# Mutating a minibinder against a bacterial ribonuclease P protein

The binder covered a mixed surface on the ribonuclease P protein component of a candidate division KSB1 bacterium. Phenylalanines from a helix and nonpolar residues from a β-sheet formed a hydrophobic patch, bordered by a glutamine and a glutamate, exposed strand backbone and several basic side chains.

Target sequence: MTNEARRRHGLPKAEILRGTKRFQELFETGRHQRGQLVDMVWMKAGRRQVAFATSRRVKRAVQRNAIKRRLREAYRLEQHAFAAGAAIIFIGHARILEADFEAVRAGMRKLARVLSAAGN

Starting binder, 68 residues: MKISDKNLPILEKAMNESFDAFFGGEFKTGKELRKKFKKEFPEISEKELEKYFKKFFKAYIDKNFDFD

Structure prediction before any mutation:
């Protein structure tokens, strides 16, 4: 189905949060929510914008890239649970490497509920 | 007011520790961090505090996080 079911699981480039100034604004004015596998830092915004990160305490680049890839894919599948007017940085924990992918998705859904409850 | 050469490394260390606490979940916003620093370093003007907050926070993020 292409019309009403134009459920885009891909991430539009316009929704990619970019730029040091935007990151700094988000960390300075936003709220921090911890999860078991995924944290988010978020604020109200005119449109949805997202970025994905992990700690450099994860020393191997291949592991950091795997964490970020799993975050991106989980968000892509869960993106419609998030309110439209938010800028969000997702920070993935190293434990994602050992978790079932469905658990990462469930973590994303929990974060979406927190954001929706705060956004009222 | 300009922060002294003696106190600048102390401010940087305090900010880095507070950034660790922020990402560890002890603070909810960067506004709380700035309020803490103003109490701890009352001699620093708002302009100077904002300058060093931005500088040290950017350095902290670049050093500690890998963005997609």
């Amino acid at each position: 189905m292409t019309n009403e079911a134009r459920r885009r699981h891909g991430l539009p480039k316009a929704e990619i949060l970019r730029g040091t100034k935007r990151f700094q604004e988000l960390f300075e004015t936003g709220r921090h929510q911890r999860g078991q596998l995924v944290d988010m830092v978020w604020m109200k915004a005119g449109r949805r914008q997202v970025a994905f990160a992990t700690s450099r305490r994860v020393k191997r680049a291949v592991q950091r890239n795997a964490i970020k890839r799993r975050l991106r894919e989980a968000y892509r599948l869960e993106q419609h649970a998030f309110a439209a007017g938010a800028a969000i940085i997702f920070i993935g924990h190293a434990r994602i490497l050992e978790a079932d992918f469905e658990a990462v998705r469930a973590g994303m859904r929990k974060l979406a509920r927190v954001l929706s409850a705060a956004g009222n | 007011m300009k922060i002294s050469d003696k106190n600048l490394p102390i401010l940087e260390k305090a900010m880095n520790e507070s950034f660790d606490a922020f990402f560890g979940g002890e603070f909810k916003t960067g506004k709380e961090l700035r309020k803490k620093f103003k109490k701890e370093f009352p001699e620093i003007s708002e302009k100077e505090l904002e300058k060093y907050f931005k500088k040290f926070f950017k350095a902290y993020i670049d050093k500690n996080f890998d963005f997609d």

All structures and outcomes here were predicted by computation, and none was checked in the lab.

Initially, the binder's first helix reached target Phe27, His32, Arg34 and Ile91, its second met Glu28, and its third lay along Thr20, Gln24, Phe27 and Glu28. Its C-terminal stretch paired with the backbone of target Phe52, Thr54 and Arg56. Each candidate was made from the running best, and its mutations were carried forward only if it scored above that design.

## Candidate 1: E50Y/F57M

E50Y/F57M, both in the third helix, scored about level with the starting design. Binder Tyr50 replaced a like-charge approach to target Glu28 with a hydrogen bond. Binder Met57 touched target Phe27 and Glu28, where the phenylalanine had touched Gln24 and Phe27. Binder Phe53 and Lys54 lost packing contacts, which may have cancelled any benefit.

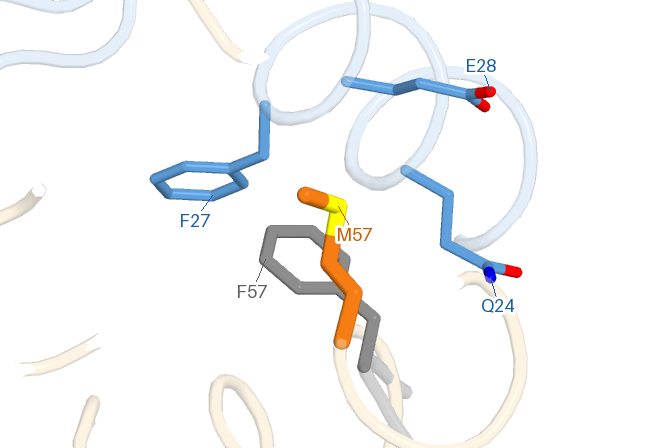
F57M is shown with target Gln24, Phe27 and Glu28, with the old side chain gray, the new one orange and target residues blue. Only one of the repeated predictions is pictured each time, with dashes for its possible hydrogen bonds; only those that persist from model to model count as bonds in the text.

## Candidate 2: D66Q/D68Q

The C-terminal pair D66Q/D68Q scored below the running best. Binder Asp66 had formed salt bridges with target Arg64 and Lys68, and binder Asp68 with target Arg72. The glutamines lost these along with the backbone pairing to target Thr54 and Phe52, leaving only a graze of Ile16. Neutralizing both acids probably loosened the tail from this basic surface.

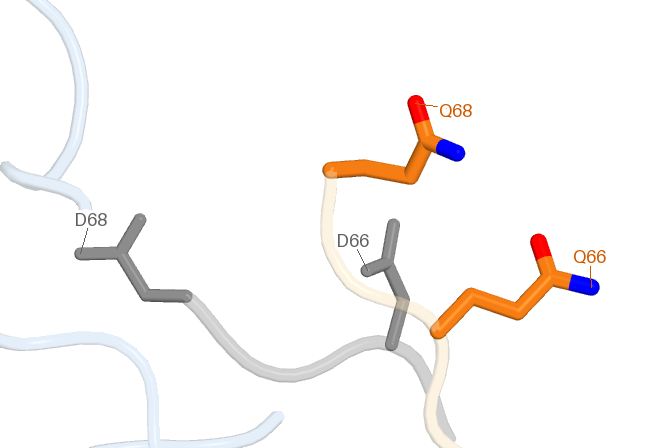
D66Q/D68Q is shown with the old binder overlaid on the new pose and no target residue near enough to draw.

## Candidate 3: N64Q/D68I

With N64Q/D68I, the design scored below the running best. Both positions kept their backbone hydrogen bonds, to target Arg56 and Phe52 respectively. However, binder Ile68 gave up the aspartate's contacts with target Lys68 and Arg72, and the first helix lost some packing. A hydrocarbon side chain may have suited those charged neighbors poorly.

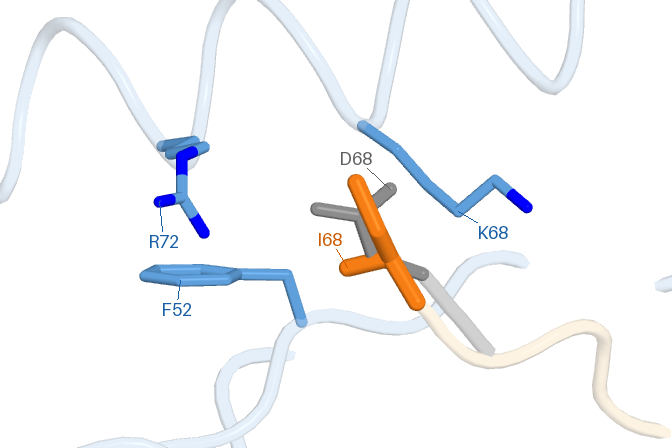
D68I appears beside target Phe52, Lys68 and Arg72.

## Candidate 4: K54R/F57L

K54R/F57L scored above the starting design and became the running best. In the third helix, binder Lys54 had hydrogen-bonded to target Gln24, whereas the arginine only brushed Gln24 and Glu28. Binder Leu57 stayed against target Phe27 but left Gln24. Leucine may have fitted beside the aromatic ring more easily, though these sparser contacts did not explain the gain.

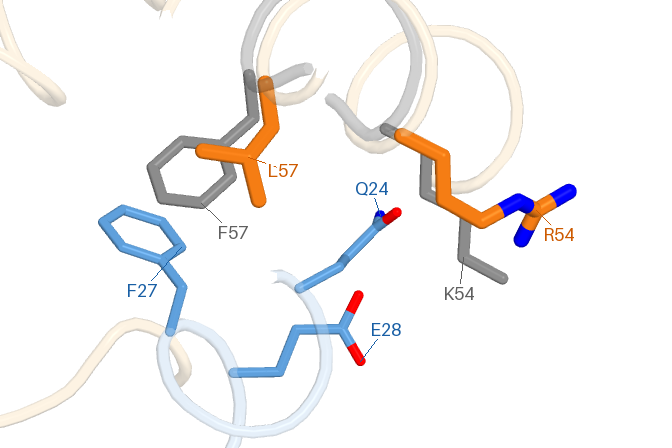
K54R/F57L is drawn with target Gln24, Phe27 and Glu28.

## Candidate 5: L57H/F65V

L57H/F65V scored below the new running best. Binder His57 spread across target Gln24, Phe27 and Glu28, putting a polar ring where leucine had met Phe27. In the binder's strand, Val65 lost the phenylalanine's reach to target Ile91. Either mutation could have left the hydrophobic patch less well covered.

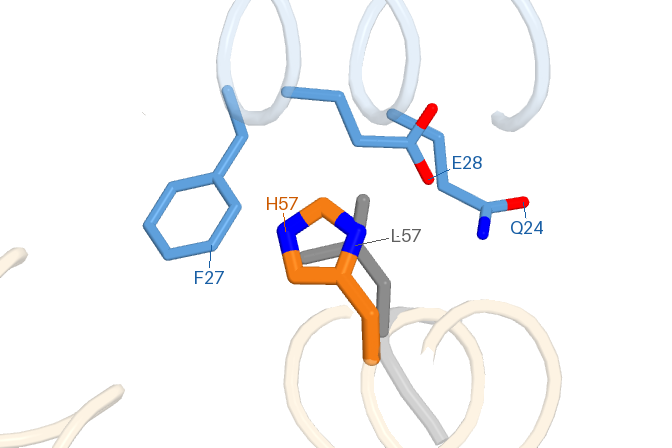
L57H is shown against target Gln24, Phe27 and Glu28.

## Candidate 6: F19M/N64L

The F19M/N64L design scored far below the running best. Binder position 19, in the first helix, had no steady hold on the target with either side chain, and binder Leu64 kept the backbone bond to target Arg56. The contacts left the drop unexplained; an effect on the binder's own fold was one possibility.

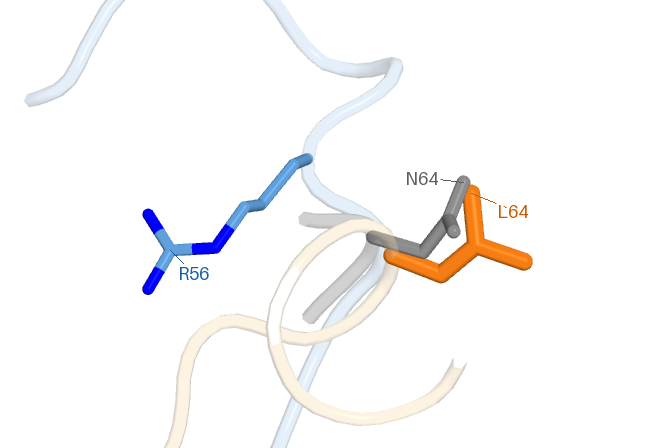
N64L appears next to target Arg56.

## Candidate 7: D62Q/D66Q

Replacing two acids through D62Q/D66Q gave a design that scored below the running best. Binder Gln62 retained the hydrogen bond to target Arg56. Binder Gln66 stayed paired with target Thr54, but the salt bridges to Arg64 and Lys68 became ordinary hydrogen bonds. With the strand still in place, lost charge attraction was a plausible cause.

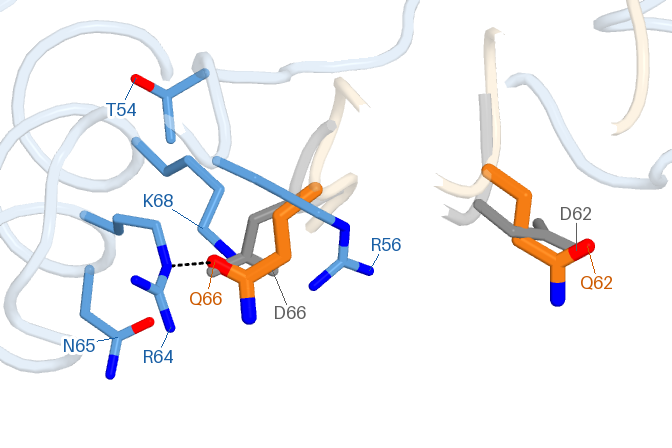
D62Q/D66Q is shown among target Thr54, Arg56, Arg64, Asn65 and Lys68.

## Candidate 8: G30K/K58R

G30K/K58R scored about even with the running best and was not kept. In the second helix, binder Lys30 hydrogen-bonded to the backbone of target Phe27 and Gly30, where the glycine had made little contact. Binder Arg58 leaned on target Gln24 instead of grazing Thr20. Losses elsewhere, including the backbone bond between binder Lys28 and target His32, may have offset these additions.

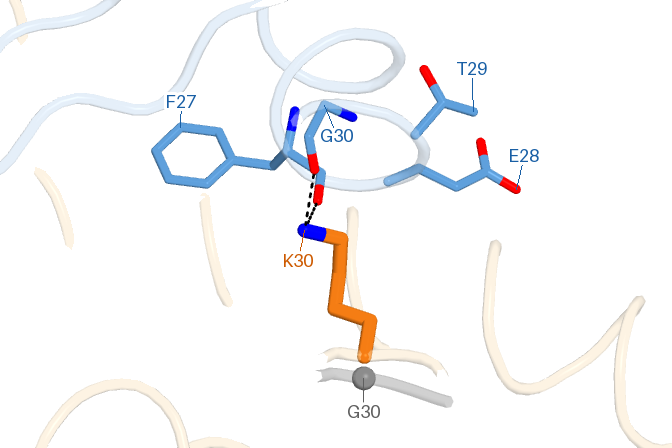
G30K is drawn near target Phe27, Glu28, Thr29 and Gly30, with the old binder overlaid on the new pose.

## Candidate 9: F22W/F67Y

Enlarging two aromatics with F22W/F67Y made no real difference to how the design scored. Binder position 22 traded target His32 for Glu28. In the strand, binder Tyr67 kept target Phe23 and Ala53 but lost Ile89 and a hydrogen bond to Lys68. The larger, more polar rings seemed to rearrange contacts without improving the fit.

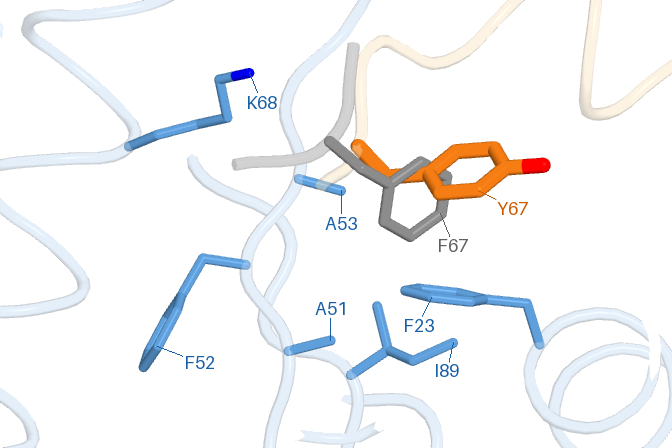
F67Y is shown with target Phe23, Ala53, Lys68, Ile89 and their neighbors.

## Candidate 10: F22L/E50L/F65L/D68N

F22L/E50L/F65L/D68N scored above the running best, and all four mutations were carried forward. Binder Leu22 still rested on target His32, while binder Leu65 moved from target Ile91 to Phe27. Binder Leu50 removed an acid from beside target Glu28.

Binder Asn68 lost the salt bridge to target Arg72, but kept the pairing with Phe52 and added hydrogen bonds to the backbone of Leu17 and Phe52. Unlike a carboxylate, its amide can donate such bonds. Both this and the relieved repulsion could have helped, but neither was isolated.

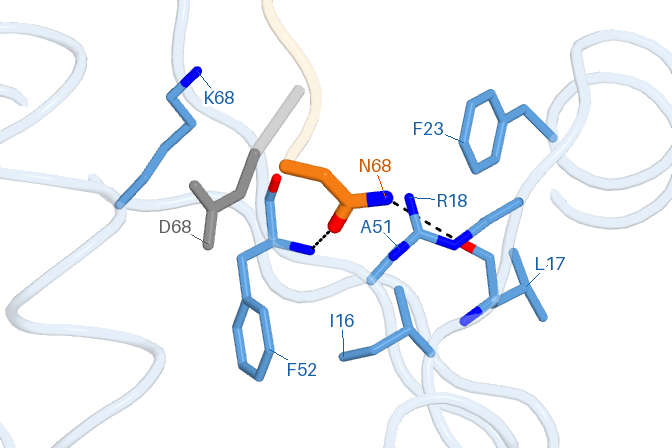
D68N appears among target residues including Leu17, Ala51, Phe52 and Lys68.

## Candidate 11: K47E/I61V

The third-helix pair K47E/I61V scored above the running best and replaced it. Binder position 47 made no lasting target contact before or after. Binder Val61 kept target Phe27 and released Gln24, while binder Leu65 reached target Ile91. The smaller valine may have let the neighboring strand settle, although other contacts disappeared, including binder Arg34's salt bridge to target Glu28.

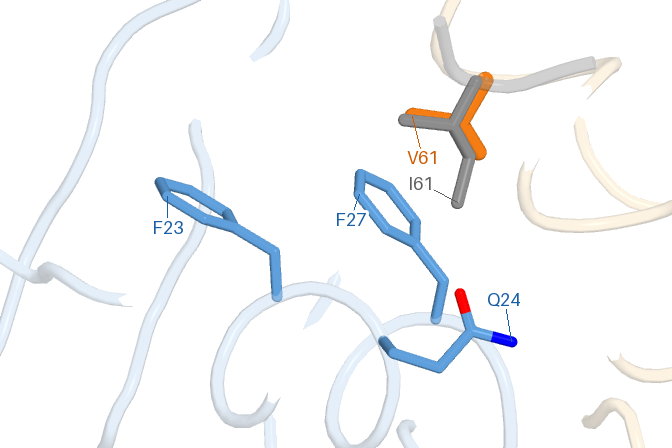
I61V is drawn with target Phe23, Gln24 and Phe27.

## Candidate 12: L22V/N68K

L22V/N68K scored far below the running best. Binder Lys68 lost the asparagine's bonds to target Phe52 and Arg72, and the whole binder shifted, with its Val22 meeting target Phe27 instead of His32. A positive side chain near the target's basic residues may have dislodged the tail, though the valine could also have contributed.

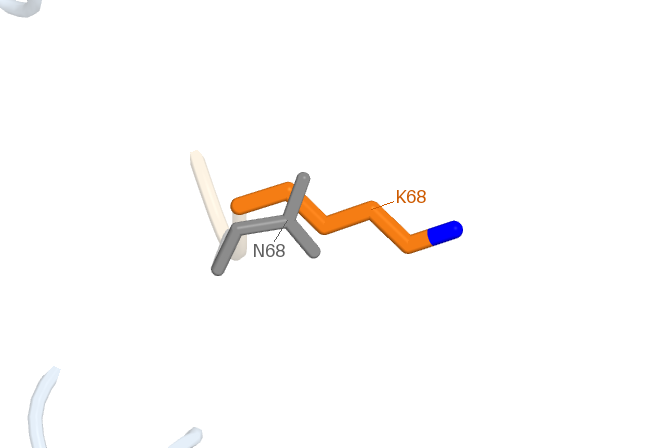
N68K is shown with the old binder superimposed on the new pose and no target residue within drawing range.

## Candidate 13: F23Y/F53M

With F23Y/F53M, the design scored far below the running best. Binder Phe23 had touched target Phe27, His32 and Ile91; tyrosine kept only Phe27 of these and gained a backbone hydrogen bond to Arg34. Binder Met53 lost the phenylalanine's contact with target Glu28. The added hydroxyl may have been hard to accommodate in a largely nonpolar site.

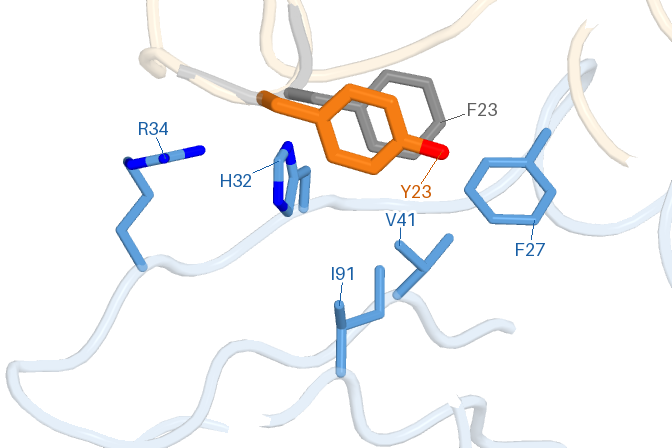
F23Y appears with target Phe27, His32, Arg34, Val41 and Ile91.

## Candidate 14: K31R/R54D/D62E/N64Q

K31R/R54D/D62E/N64Q scored far below the running best. By this stage binder Arg54 formed a salt bridge with target Glu28 and a hydrogen bond with Gln24. Aspartate lost both and may have been repelled by the glutamate. Binder Glu62 left target Arg56 for Thr20. Binder Arg31 and Gln64 made backbone bonds to target Glu28 and Arg56 respectively, and the blame could not be divided among the four.

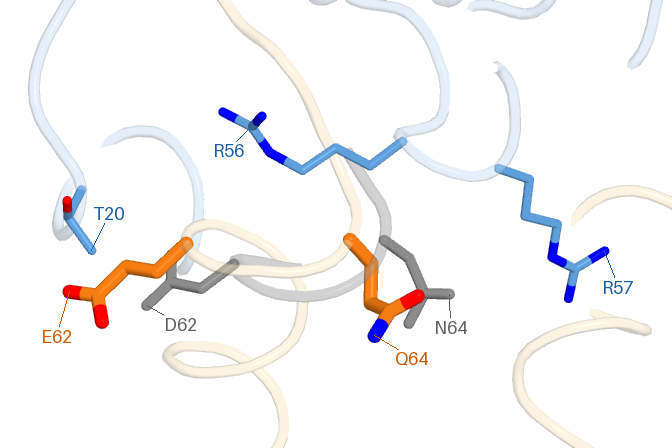
D62E/N64Q is shown near target Thr20, Arg56 and Arg57.

## Candidate 15: K28V/F53N

The K28V/F53N design scored below the running best. In a binder loop, Val28 lost the backbone bond to target His32, while binder Asn53 no longer reached target Glu28. Binder Phe23 also came away from target Phe27, His32 and Ile91, suggesting that the loop, binder Phe53 or both had helped position it.

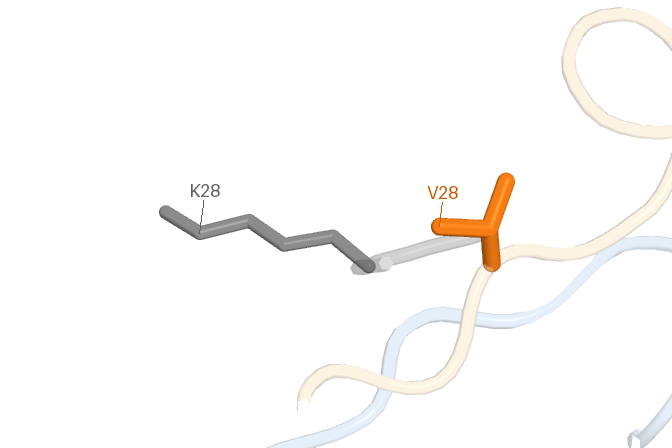
K28V is drawn with the old binder overlaid on the new pose and no target residue close enough to include.

## Candidate 16: D20S/F67I

D20S/F67I scored above the running best and was carried forward. In the first helix, binder Ser20 gave up a faint contact with target Arg57. Binder Ile67 covered the same target residues as the phenylalanine: Phe23, Phe27, Ala53 and Ile89. Next door, binder Asn68 regained contacts with target Leu17, Ala51 and Lys68. Isoleucine's preference for β-strands may have helped seat the tail, although it was not tried alone.

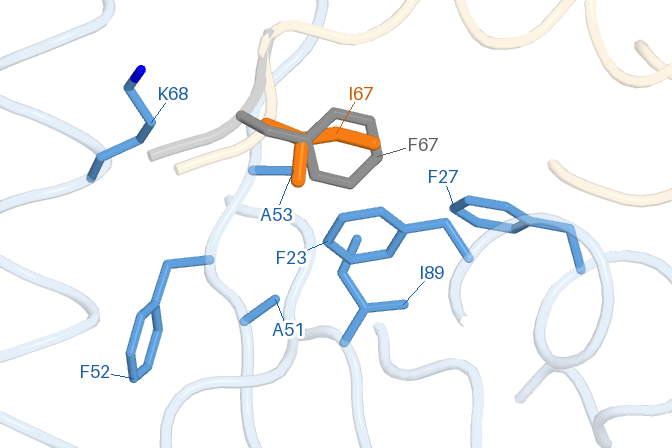
F67I is shown among target residues including Phe23, Phe27, Ala53 and Ile89.

## Candidate 17: D62W/D66W

D62W/D66W scored far below the running best. The tryptophans kept the backbone hydrogen bonds to target Arg56 and Thr54, but binder Trp66 merely lay against target Arg64 and Lys68, without salt bridges. Binder Asn68 also lost its side-chain bonds to target Leu17 and Phe52. Lost charge and added bulk were both likely costs.

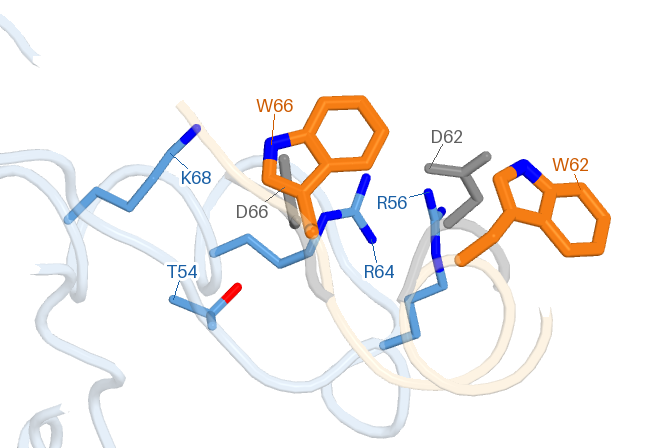
D62W/D66W appears with target Thr54, Arg56, Arg64 and Lys68.

## The final design

Candidate 16 was the overall best, scoring far above the start with a confidently predicted interface. It carried D20S/F22L/K47E/E50L/K54R/F57L/I61V/F65L/F67I/D68N.

Final sequence: MKISDKNLPILEKAMNESFSALFGGEFKTGKELRKKFKKEFPEISEEELLKYFRKFLKAYVDKNLDIN

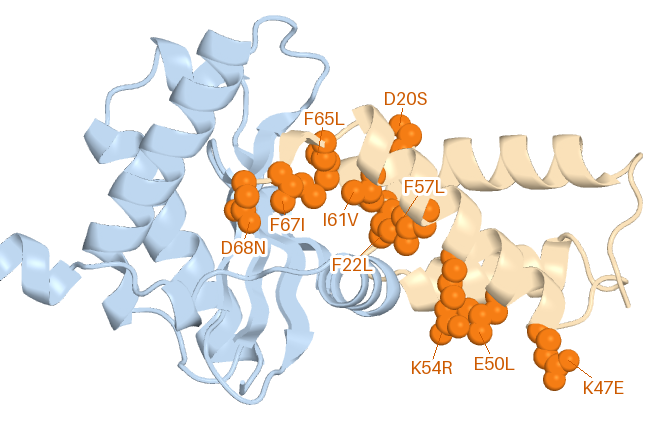
The final complex shows the target in pale blue, the binder in pale orange and the side chains that differ from the start as orange spheres.

## What this target wants from a binder

Because mutations always came in groups, preferences at single positions remained inferences. The predictions favored a binder tail paired with the backbone of target Phe52, Thr54 and Arg56. Within it, binder Asp66 supplied an acid for target Arg64 and Lys68, and binder Asn68 offered a short amide to the backbone of target Leu17 and Phe52.

Over target Phe23, Phe27, Ala53, Ile89 and Ile91, they favored the binder's aliphatic Leu57, Val61, Leu65 and Ile67, together with its Phe23. Target His32 was served by binder Leu22 and the backbone of binder Lys28. Near target Glu28, the favored binder residues were a positive Arg54, an aromatic Phe53 and an uncharged Leu50.

The predictions disfavored binders that neutralized Asp66, put lysine or isoleucine at 68, placed an acid at 54, or introduced polar groups at 23, 53 or 57. Every candidate that replaced binder Asp62 or Asn64 also scored below the running best, so keeping both was the safer choice.